Mutations in a minibinder against a GIY-YIG nuclease family protein

The target is a GIY-YIG nuclease family protein from Candidatus Lokiarchaeota archaeon.

Target sequence: MRGTYLLSVALEKDAHITIGALGEIFFPPGSYIYVGSAMAQRGALTLEHRVRRHLLSPDEKSIRWHIDYFLANRETSIVSIHLIPSKIRLECLIAEGLLSNCDNSIPKFGCSDCKCESHLFYFNEYPNLETMLR

Starting binder: MIKPEYEEVKDDDSGSPFPMLITIDFEKKNLIIIVRKNGKKYIYKYKYSDFESRDELAEFILEFLEEIAKQQ

A model of the two together, with the target as the first chain:
């Protein structure tokens, strides 16, 4: 199943986290929205795999993507998961909307395969994603 | 068989690129599925208590995704 997904993540305390090749990044406490792509028919880049990874994962995750480094910090917790099944690539459209409404963004985060400025967005207060994803 | 709270409302969000949105909320402990079709929104609301476990919730979502894939 092809599509786009979002993770809403709470960070309880400020953190300095090494995000792969991006290096060490400072994260203030608050709400973060991550936009992920799942545009493959099979394997790790499917919506099914993302559901299994973030919903069913028992206790151990391998670190593969920028988001894995962030979520490995014990002060993070996933608040909600949002799935958008679609054959149309929507991640940059959604990221542009979040960029226009966020309080800050993490440059180059999750952007190895696209031209977006960022796929991770910071909000002082939890945003209303239902309204933003209308 | 698990039955949601269901409603149909007028879709007054014209031009939305998102024909479907599935939201799993760990704080509200619910699953909400919104489908947009023919000028209407179809809203399906499930509670976590409608499922025997987190695994059952996840398998329900995976089965739902599989059914959507067959319709494409």
């Amino acid at each position: 199943m092809r599509g786009t997904y979002l993770l809403s993540v709470a960070l309880e305390k400020d953190a300095h986290i090494t995000i792969g090749a991006l290096g060490e990044i400072f994260f203030p406490p608050g709400s973060y929205i991550y936009v992920g792509s799942a545009m493959a028919q099979r394997g790790a880049l499917t919506l099914e795999h993302r559901v299994r990874r973030h919903l069913l994962s028992p206790d151990e995750k391998s670190i593969r993507w920028h988001i894995d480094y962030f979520l490995a910090n014990r002060e993070t917790s996933i608040v909600s998961i949002h799935l958008i099944p679609s054959k149309i690539r929507l991640e940059c459209l959604i990221a542009e909307g979040l960029l226009s409404n966020c309080d800050n963004s993490i440059p180059k985060f999750g952007c190895s395969d696209c031209k977006c400025e960022s796929h991770l967005f910071y909000f002082n207060e939890y945003p209303n994603l239902e309204t933003m994803l209308r | 068989m698990i039955k949601p709270e269901y409603e149909e409302v007028k879709d007054d969000d014209s031009g939305s690129p998102f024909p479907m949105l599935i939201t799993i909320d760990f704080e509200k402990k619910n699953l909400i599925i919104i489908v947009r079709k023919n000028g209407k929104k179809y809203i399906y609301k499930y509670k976590y208590s409608d499922f025997e476990s987190r695994d059952e919730l996840a398998e329900f979502i995976l089965e739902f995704l599989e059914e959507i894939a067959k319709q494409q």

All structures and binding outcomes here are computed predictions, with no affinity measurements behind them.

The first variant changes binder Phe18 to Leu, Ile22 to Phe and Phe26 to Gln. Phe18 lies against target Ile84, Leu90 and Ile94, strand residue Ile22 pairs with the backbone of target Leu83, and Phe26 contacts target Leu55, Val79 and Ile81. The variant is predicted to bind neither more strongly nor more weakly, so the starting design remains the current lead. The binder shifts, pairing Phe22 with target Ile81 and moving Leu18 toward target His82 and Leu129. The new contacts may offset those lost.

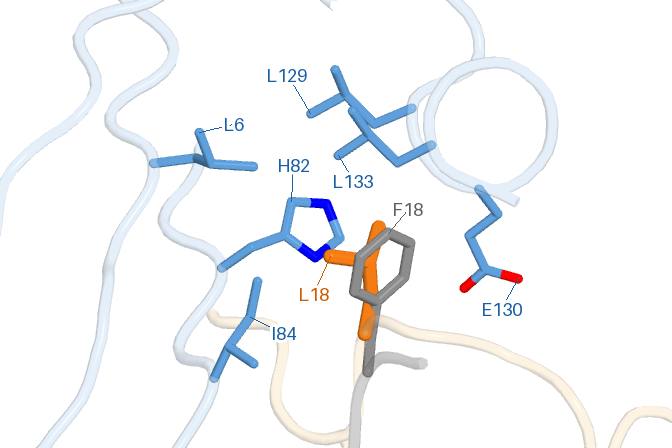
Phe18 to Leu near target His82, Ile84 and Leu129, with the old binder overlaid on the new pose (old side chain gray, new orange, target residues blue). Dashes in these pictures mark polar contacts in a single prediction; the text counts only contacts that most of the models share.

The next variant carries Asp13 to Glu, Pro17 to Gln and Leu21 to Phe. These binder residues originally make a salt bridge with target Arg134, touch Leu93, and contact Ile84 and Leu133, respectively. The mutations leave the predicted interaction undisturbed and are not kept. Phe21 reaches target His82, Leu129 and Glu130, perhaps compensating for the lost salt bridge.

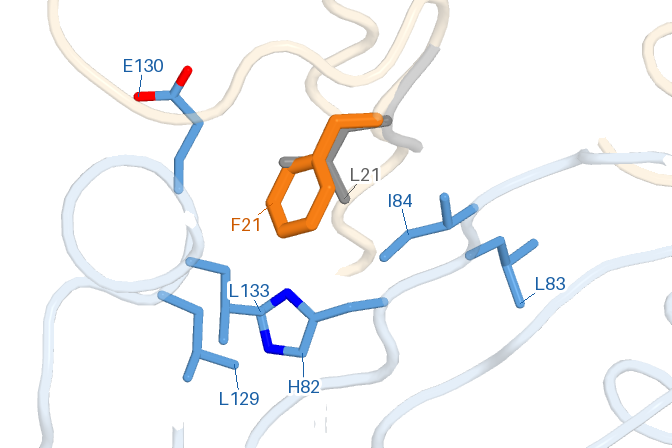
Leu21 to Phe beside target His82, Ile84, Leu129 and Glu130.

Ile22 to Met is combined with Arg36 to Leu and Gln72 to Glu. Ile22 rests against target Leu83, Arg36 grazes the target's C-terminus, and Gln72 touches target Lys87. The modelled grip is looser than before. Met22 preserves the strand pairing, while the other new residues make little or no contact. No single cause stands out.

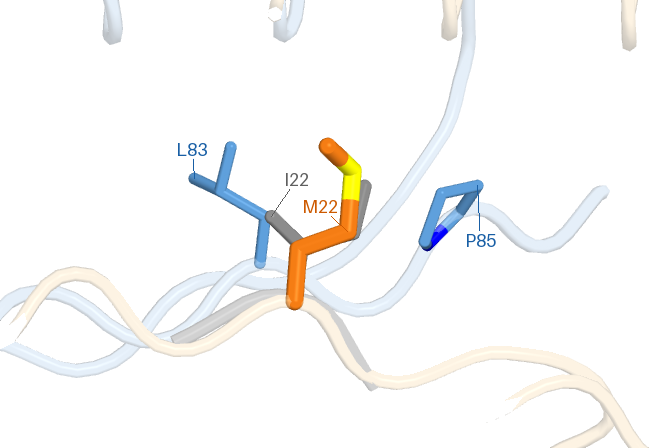
Ile22 to Met beside target Leu83 and Pro85.

The binder is next changed by Ser16 to Phe, Arg54 to Gln and Leu62 to Lys. Loop residue Ser16 hydrogen-bonds to the backbone of target Arg134. In the binder's helix, Arg54 bonds to the backbone of target Leu55, and Leu62 meets target Glu48, Val51 and Arg52. Predicted binding improves, and this variant becomes the current lead. Phe16 lies against target Glu130 and bonds to its backbone, Lys62 contacts Glu48, and Gln54 makes only light contact. Added burial and a positive charge near Glu48 could both help, but neither is tested alone.

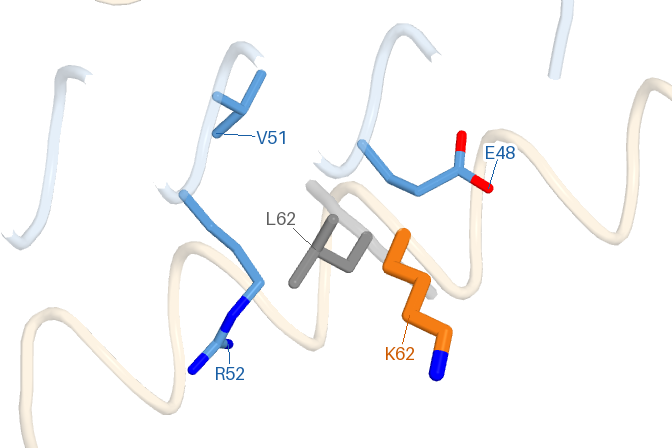
Leu62 to Lys near target Glu48, Val51 and Arg52.

Phe26 to Trp and Gln72 to Pro replace a loop ring lying among target His54, Leu55, Ile78, Val79 and Ile81, and the terminal residue touching target Lys87. The variant likely ranks alongside the current lead as a binder and is set aside. The pose shifts, Trp26 bonds to the backbone of target Ile78, and Pro72 loses contact. The original Phe26 packing appears replaceable.

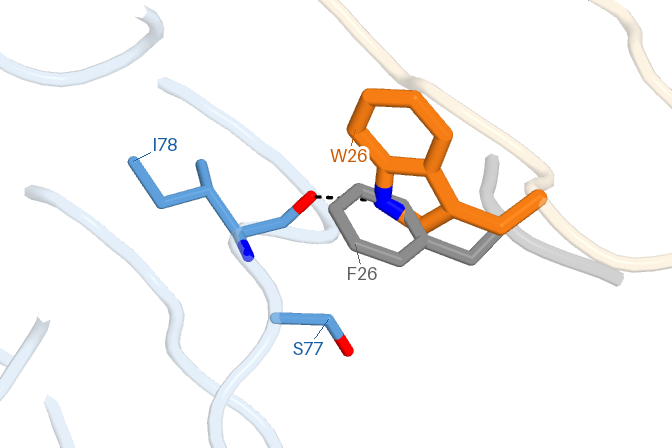
Phe26 to Trp near target Ser77 and Ile78, with the old binder overlaid on the new pose.

Ile22 to His and Ile61 to Met alter the binder's strand at target Leu83 and its helix at target Val51. This variant is the weaker binder in the prediction. His22 keeps its pairing and adds target Pro85, Met61 moves to target Leu55, and binder Phe16 loses its backbone bond. Polar histidine may suit the nonpolar Leu83 surface poorly.

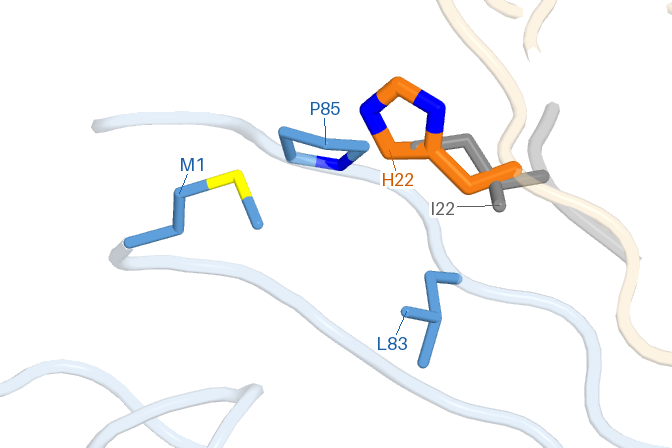
Ile22 to His beside target Met1, Leu83 and Pro85.

Pro17 to Glu and Phe18 to Leu affect the binder loop, which touches target Arg134 through the proline and Ile84, Leu90 and Ile94 through the ring. The mutations undermine the computed interaction. Glu17 only brushes Arg134, Leu18 trades Leu90 and Ile94 for Leu133, and binder Phe16 leaves target Glu130. The loop may be less well seated.

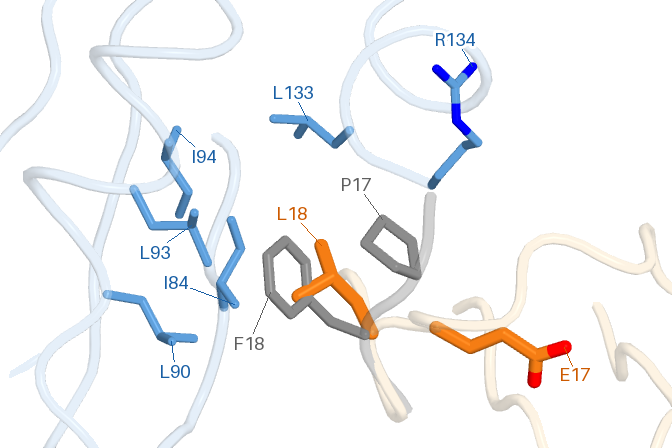
Pro17 to Glu and Phe18 to Leu near target Ile84, Leu90, Ile94, Leu133 and Arg134.

Another variant combines Ile22 to Lys, Asp55 to Asn and Leu65 to Gln. Ile22 covers target Leu83, Asp55 forms a salt bridge with target Arg52, and Leu65 contacts target Met1, Leu47 and Glu48. Its predicted grip is far looser than before. Lys22 stays paired, Asn55 hydrogen-bonds to Arg52, and Gln65 retains only Met1. Putting a charge and an amide into largely nonpolar sites is a plausible cause.

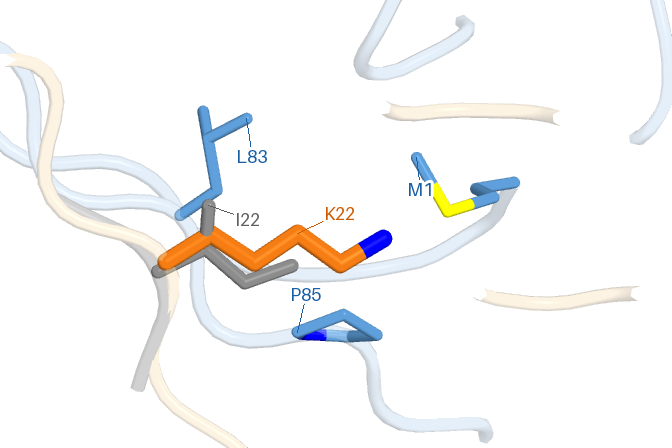
Ile22 to Lys beside target Met1, Leu83 and Pro85.

The mutations Phe16 to Tyr, Glu27 to Tyr and Leu57 to Phe replace binder residues touching target Glu130, Val79 and Leu55, respectively. No net effect on binding is predicted, and the current lead stands. Tyr16 moves to target Leu133 and Arg134, Tyr27 loses contact, and Phe57 stays against Leu55. Positions 16 and 57 seem able to accept these rings.

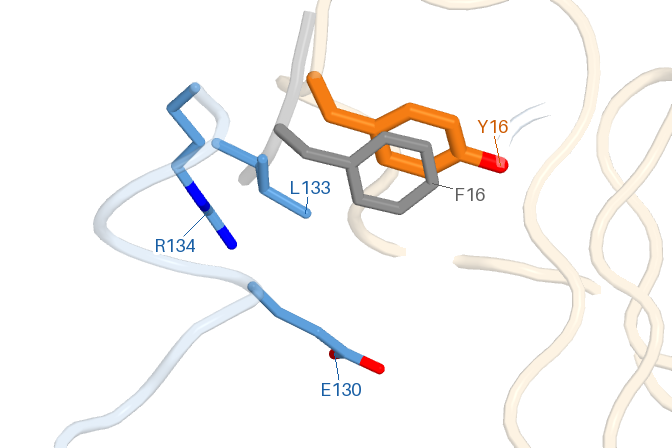
Phe16 to Tyr near target Glu130, Leu133 and Arg134.

Gly15 to Gln, Phe16 to His and Thr23 to Tyr are introduced together. Gly15 skims the target's C-terminal region, Phe16 engages target Glu130, and Thr23 hydrogen-bonds to target His82. The variant is expected to rank far below the current lead as a binder. His16 has no stable contact, and Tyr23 meets target Ser80 and His82 without the hydrogen bond. Losing glycine's flexibility may also hinder the loop.

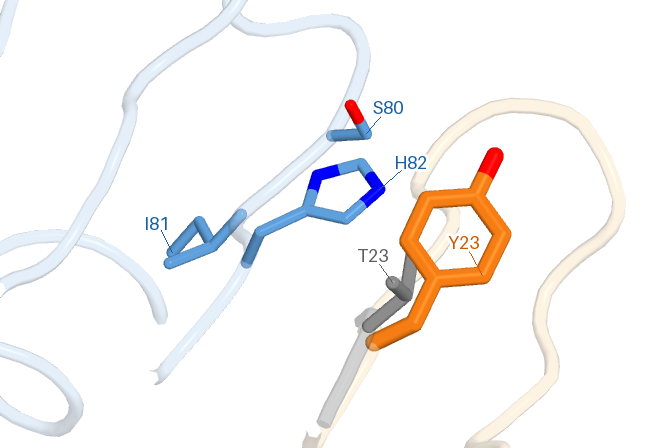
Thr23 to Tyr beside target Ser80, Ile81 and His82.

Ile22 to Val, Ile24 to Phe and Leu57 to Asn change binder side chains lying against target Leu83, against Val51 and Ile81, and against Leu55, respectively. The resulting binder is predicted to be much weaker. The strand's backbone bonds persist, but Phe24 loses the isoleucine's packing and Asn57 hardly reaches Leu55. Backbone pairing apparently needs well-fitted nonpolar side chains around it.

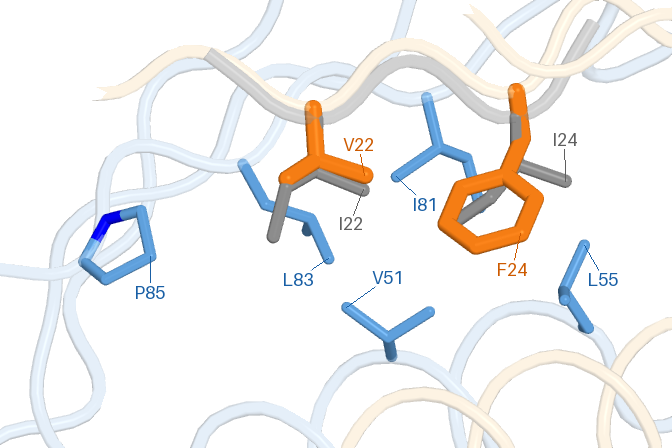
Ile22 to Val and Ile24 to Phe near target Val51, Leu55, Ile81 and Leu83.

Ile22 to Glu and Phe26 to Tyr alter the strand's contact with target Leu83 and the ring beside target Leu55 and Ile81. The modelled interaction is severely undermined. The binder adopts a different pose, with Glu22 out of contact and Tyr26 against target Glu12. Burying a carboxylate beside Leu83 would be costly, which may explain the move.

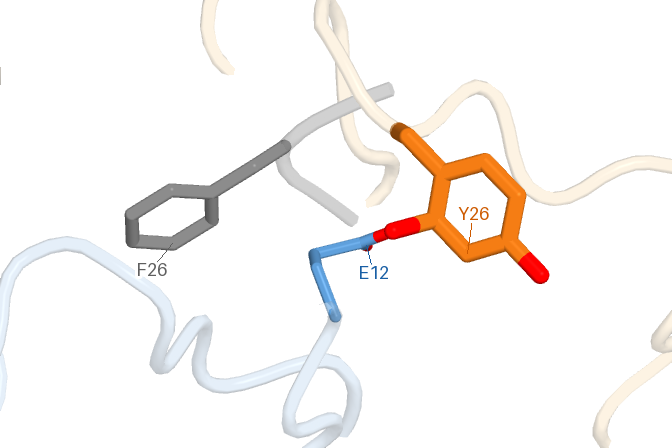
Phe26 to Tyr near target Glu12, with the old binder overlaid on the new pose.

Met20 to Ile is paired with Phe26 to Lys. Met20 touches target Pro85, and Phe26 both packs beside target Leu55 and bonds to the backbone of Val79. The predicted grip is tighter than before, and this variant becomes the current lead. The strand slides by two residues, so that Ile20 pairs with and rests against target Leu83, while Lys26 reaches target Ser77. Isoleucine favors strands and may stabilize this alignment, although the two mutations are not separated.

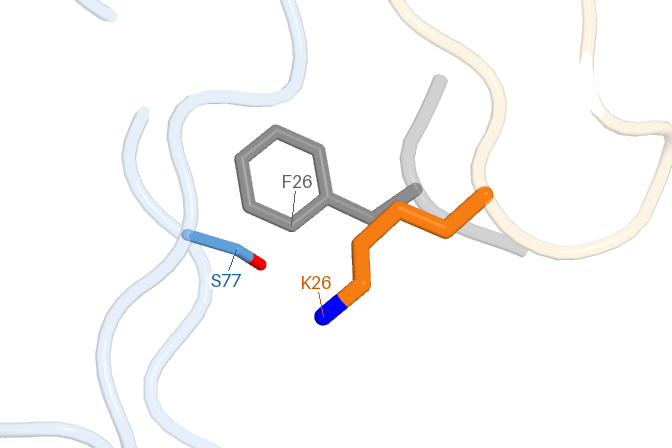
Phe26 to Lys near target Ser77, with the old binder overlaid on the new pose.

The binder's helix is changed by Asp55 to Asn and Glu59 to Asp. Asp55 hydrogen-bonds to target Ser57 close to the like-charged Glu60, and Glu59 forms a salt bridge with target Arg52. Predicted binding shows no net change, and neither mutation is kept. Asp59 preserves the bridge. Asn55 removes the repulsion but loses a hydrogen bond, effects that may cancel.

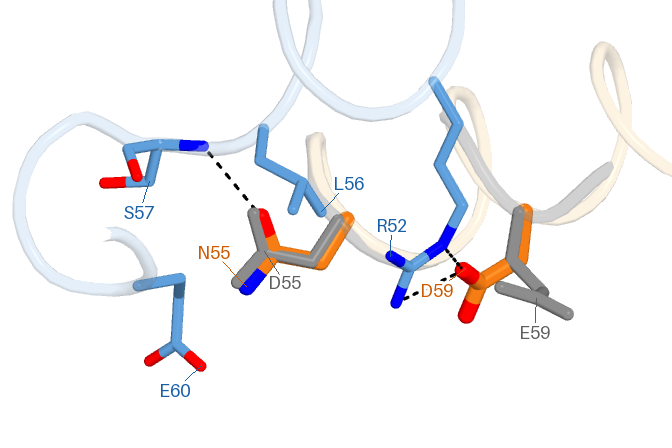
Asp55 to Asn and Glu59 to Asp near target Arg52, Leu56, Ser57 and Glu60.

Ile20 to Val, Gln54 to Leu and Ala69 to Pro replace binder residues that pair with target Leu83, bond to the backbone of Leu55, and touch Met1, respectively. The variant likely ranks below the current lead as a binder. The pose shifts, returning Val20 to target Pro85, and Leu54 cannot make the side-chain hydrogen bond. Valine may be too small to hold the alignment, and Pro69 may strain the helix.

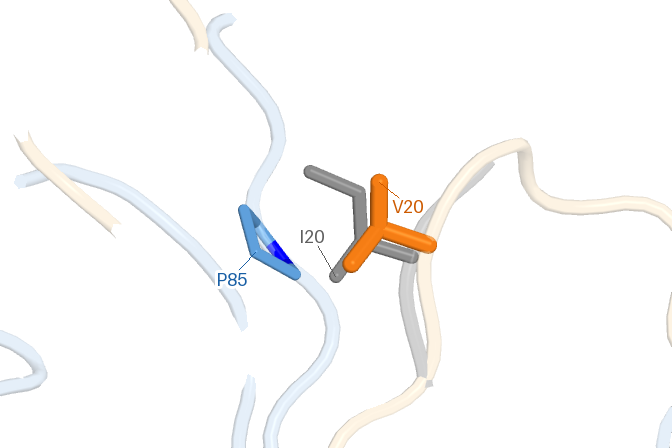
Ile20 to Val near target Pro85, with the old binder overlaid on the new pose.

Gly15 to Pro, Lys26 to Arg and Glu59 to Asp affect a glancing contact with target Glu130 and Arg134, the contact with Ser77, and the Arg52 salt bridge. This variant is computed to be the weaker binder. Arg26 adds a bond to the backbone of target Ile78, and Asp59 keeps the bridge. The contacts do not explain the loss, though proline may restrict the loop.

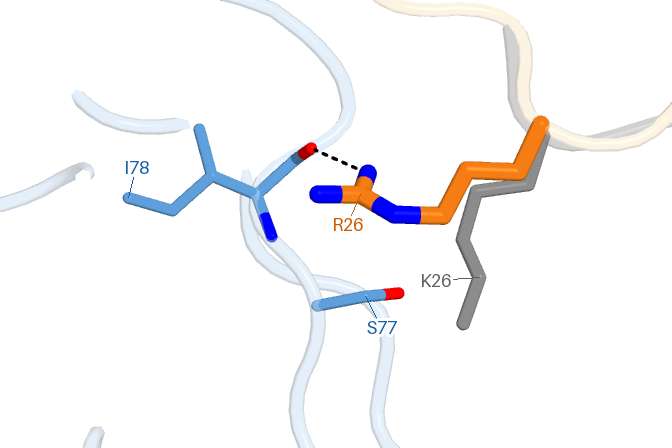
Lys26 to Arg beside target Ser77 and Ile78.

Lys26 to Arg is then combined with Asn38 to Asp and Asp55 to Asn. Lys26 touches target Ser77, Asn38 has no stable contact, and Asp55 bonds to target Ser57. The predicted interaction is undisturbed, and the current lead stays. Arg26 again bonds to target Ile78, Asn55 holds Ser57, and Asp38 remains free. Since Arg26 and Asp59 each appear in a neutral variant, Pro15 is the likeliest cause of the preceding loss.

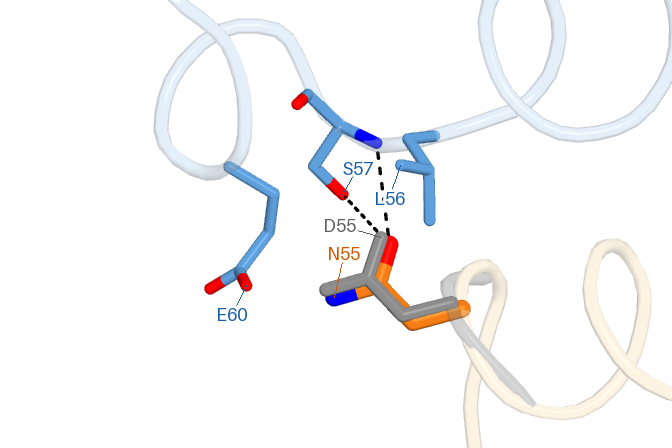
Asp55 to Asn beside target Leu56, Ser57 and Glu60.

Phe18 to Leu, Asp55 to Val and Glu59 to Tyr replace the ring against target His82, Ile84 and Leu129, and the acids engaging target Ser57 and Arg52. The modelled grip is looser than before. Leu18 keeps the same partners, but Val55 loses the hydrogen bonds and Tyr59 the salt bridge. Those polar contacts probably matter.

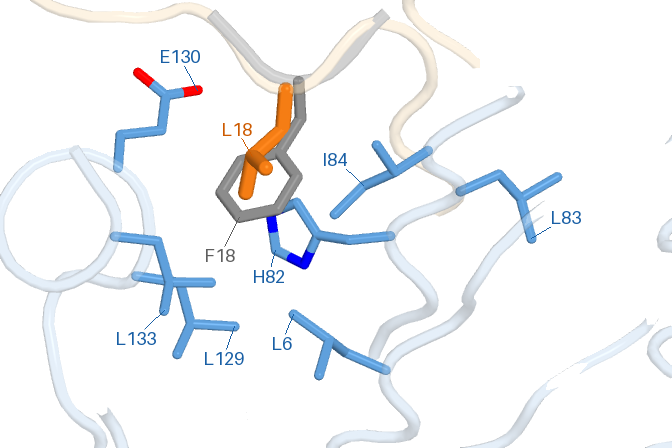
Phe18 to Leu among target His82, Ile84, Leu129 and Glu130.

The binder is changed by Pro19 to Ser and Thr23 to Glu. Pro19 rests against target Pro85, while Thr23 only grazes target Val79 and Ser80. No net effect on binding is predicted, and the mutations are dropped. Both new residues make light contact, and binder Phe18 moves toward target Met1 and Pro85, possibly offsetting its lost packing.

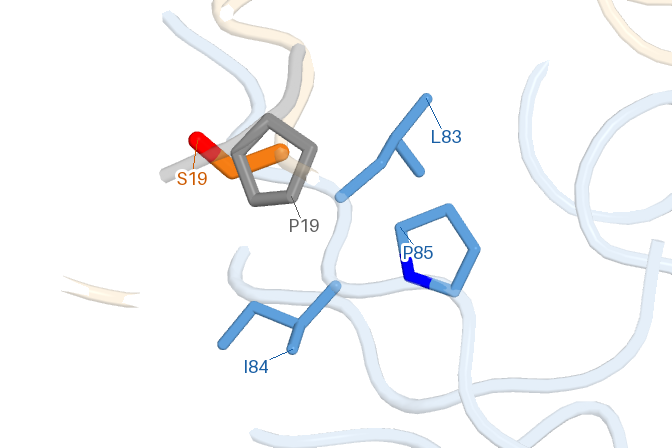
Pro19 to Ser near target Leu83, Ile84 and Pro85.

The best design overall carries Ser16 to Phe, Met20 to Ile, Phe26 to Lys, Arg54 to Gln and Leu62 to Lys. It is predicted to bind far better than the starting design, with a confidently modelled interface.

Final binder: MIKPEYEEVKDDDSGFPFPILITIDKEKKNLIIIVRKNGKKYIYKYKYSDFESQDELAEFIKEFLEEIAKQQ

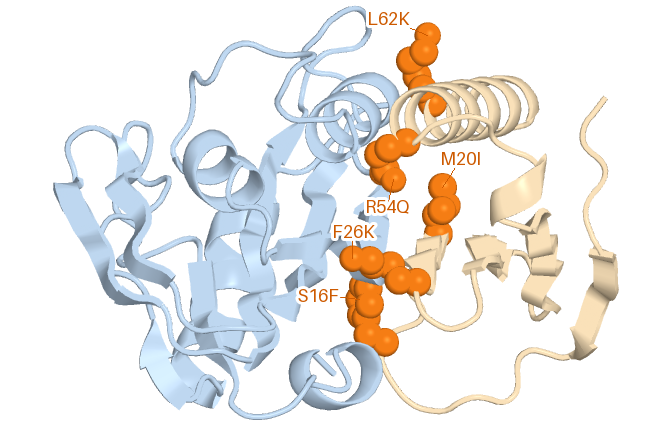
The final complex, with the target pale blue, the binder pale orange and side chains that differ from the start shown as orange spheres.

The predictions favor a binder strand whose positions 20, 22 and 24 pair with target Leu83, Ile81 and Val79, with isoleucine at each. In the preceding loop, they favor flexible Gly15 and aromatic residues at 16 and 18 against target Ile84 and Glu130. Position 26 accepts lysine or arginine near target Ser77. The binder's helix is best served by nonpolar Ala58, Ile61 and Leu65 against target Leu55 and Val51, with a hydrogen-bonding residue at 55 for target Ser57, an acid at 59 for target Arg52, and lysine at 62 near target Glu48. The predictions argue against polar or charged residues at 22, a bulky ring at 24, replacing Gly15, and removing the polar contacts at 55 and 59. Because every variant combines mutations, these single-position preferences remain inferences.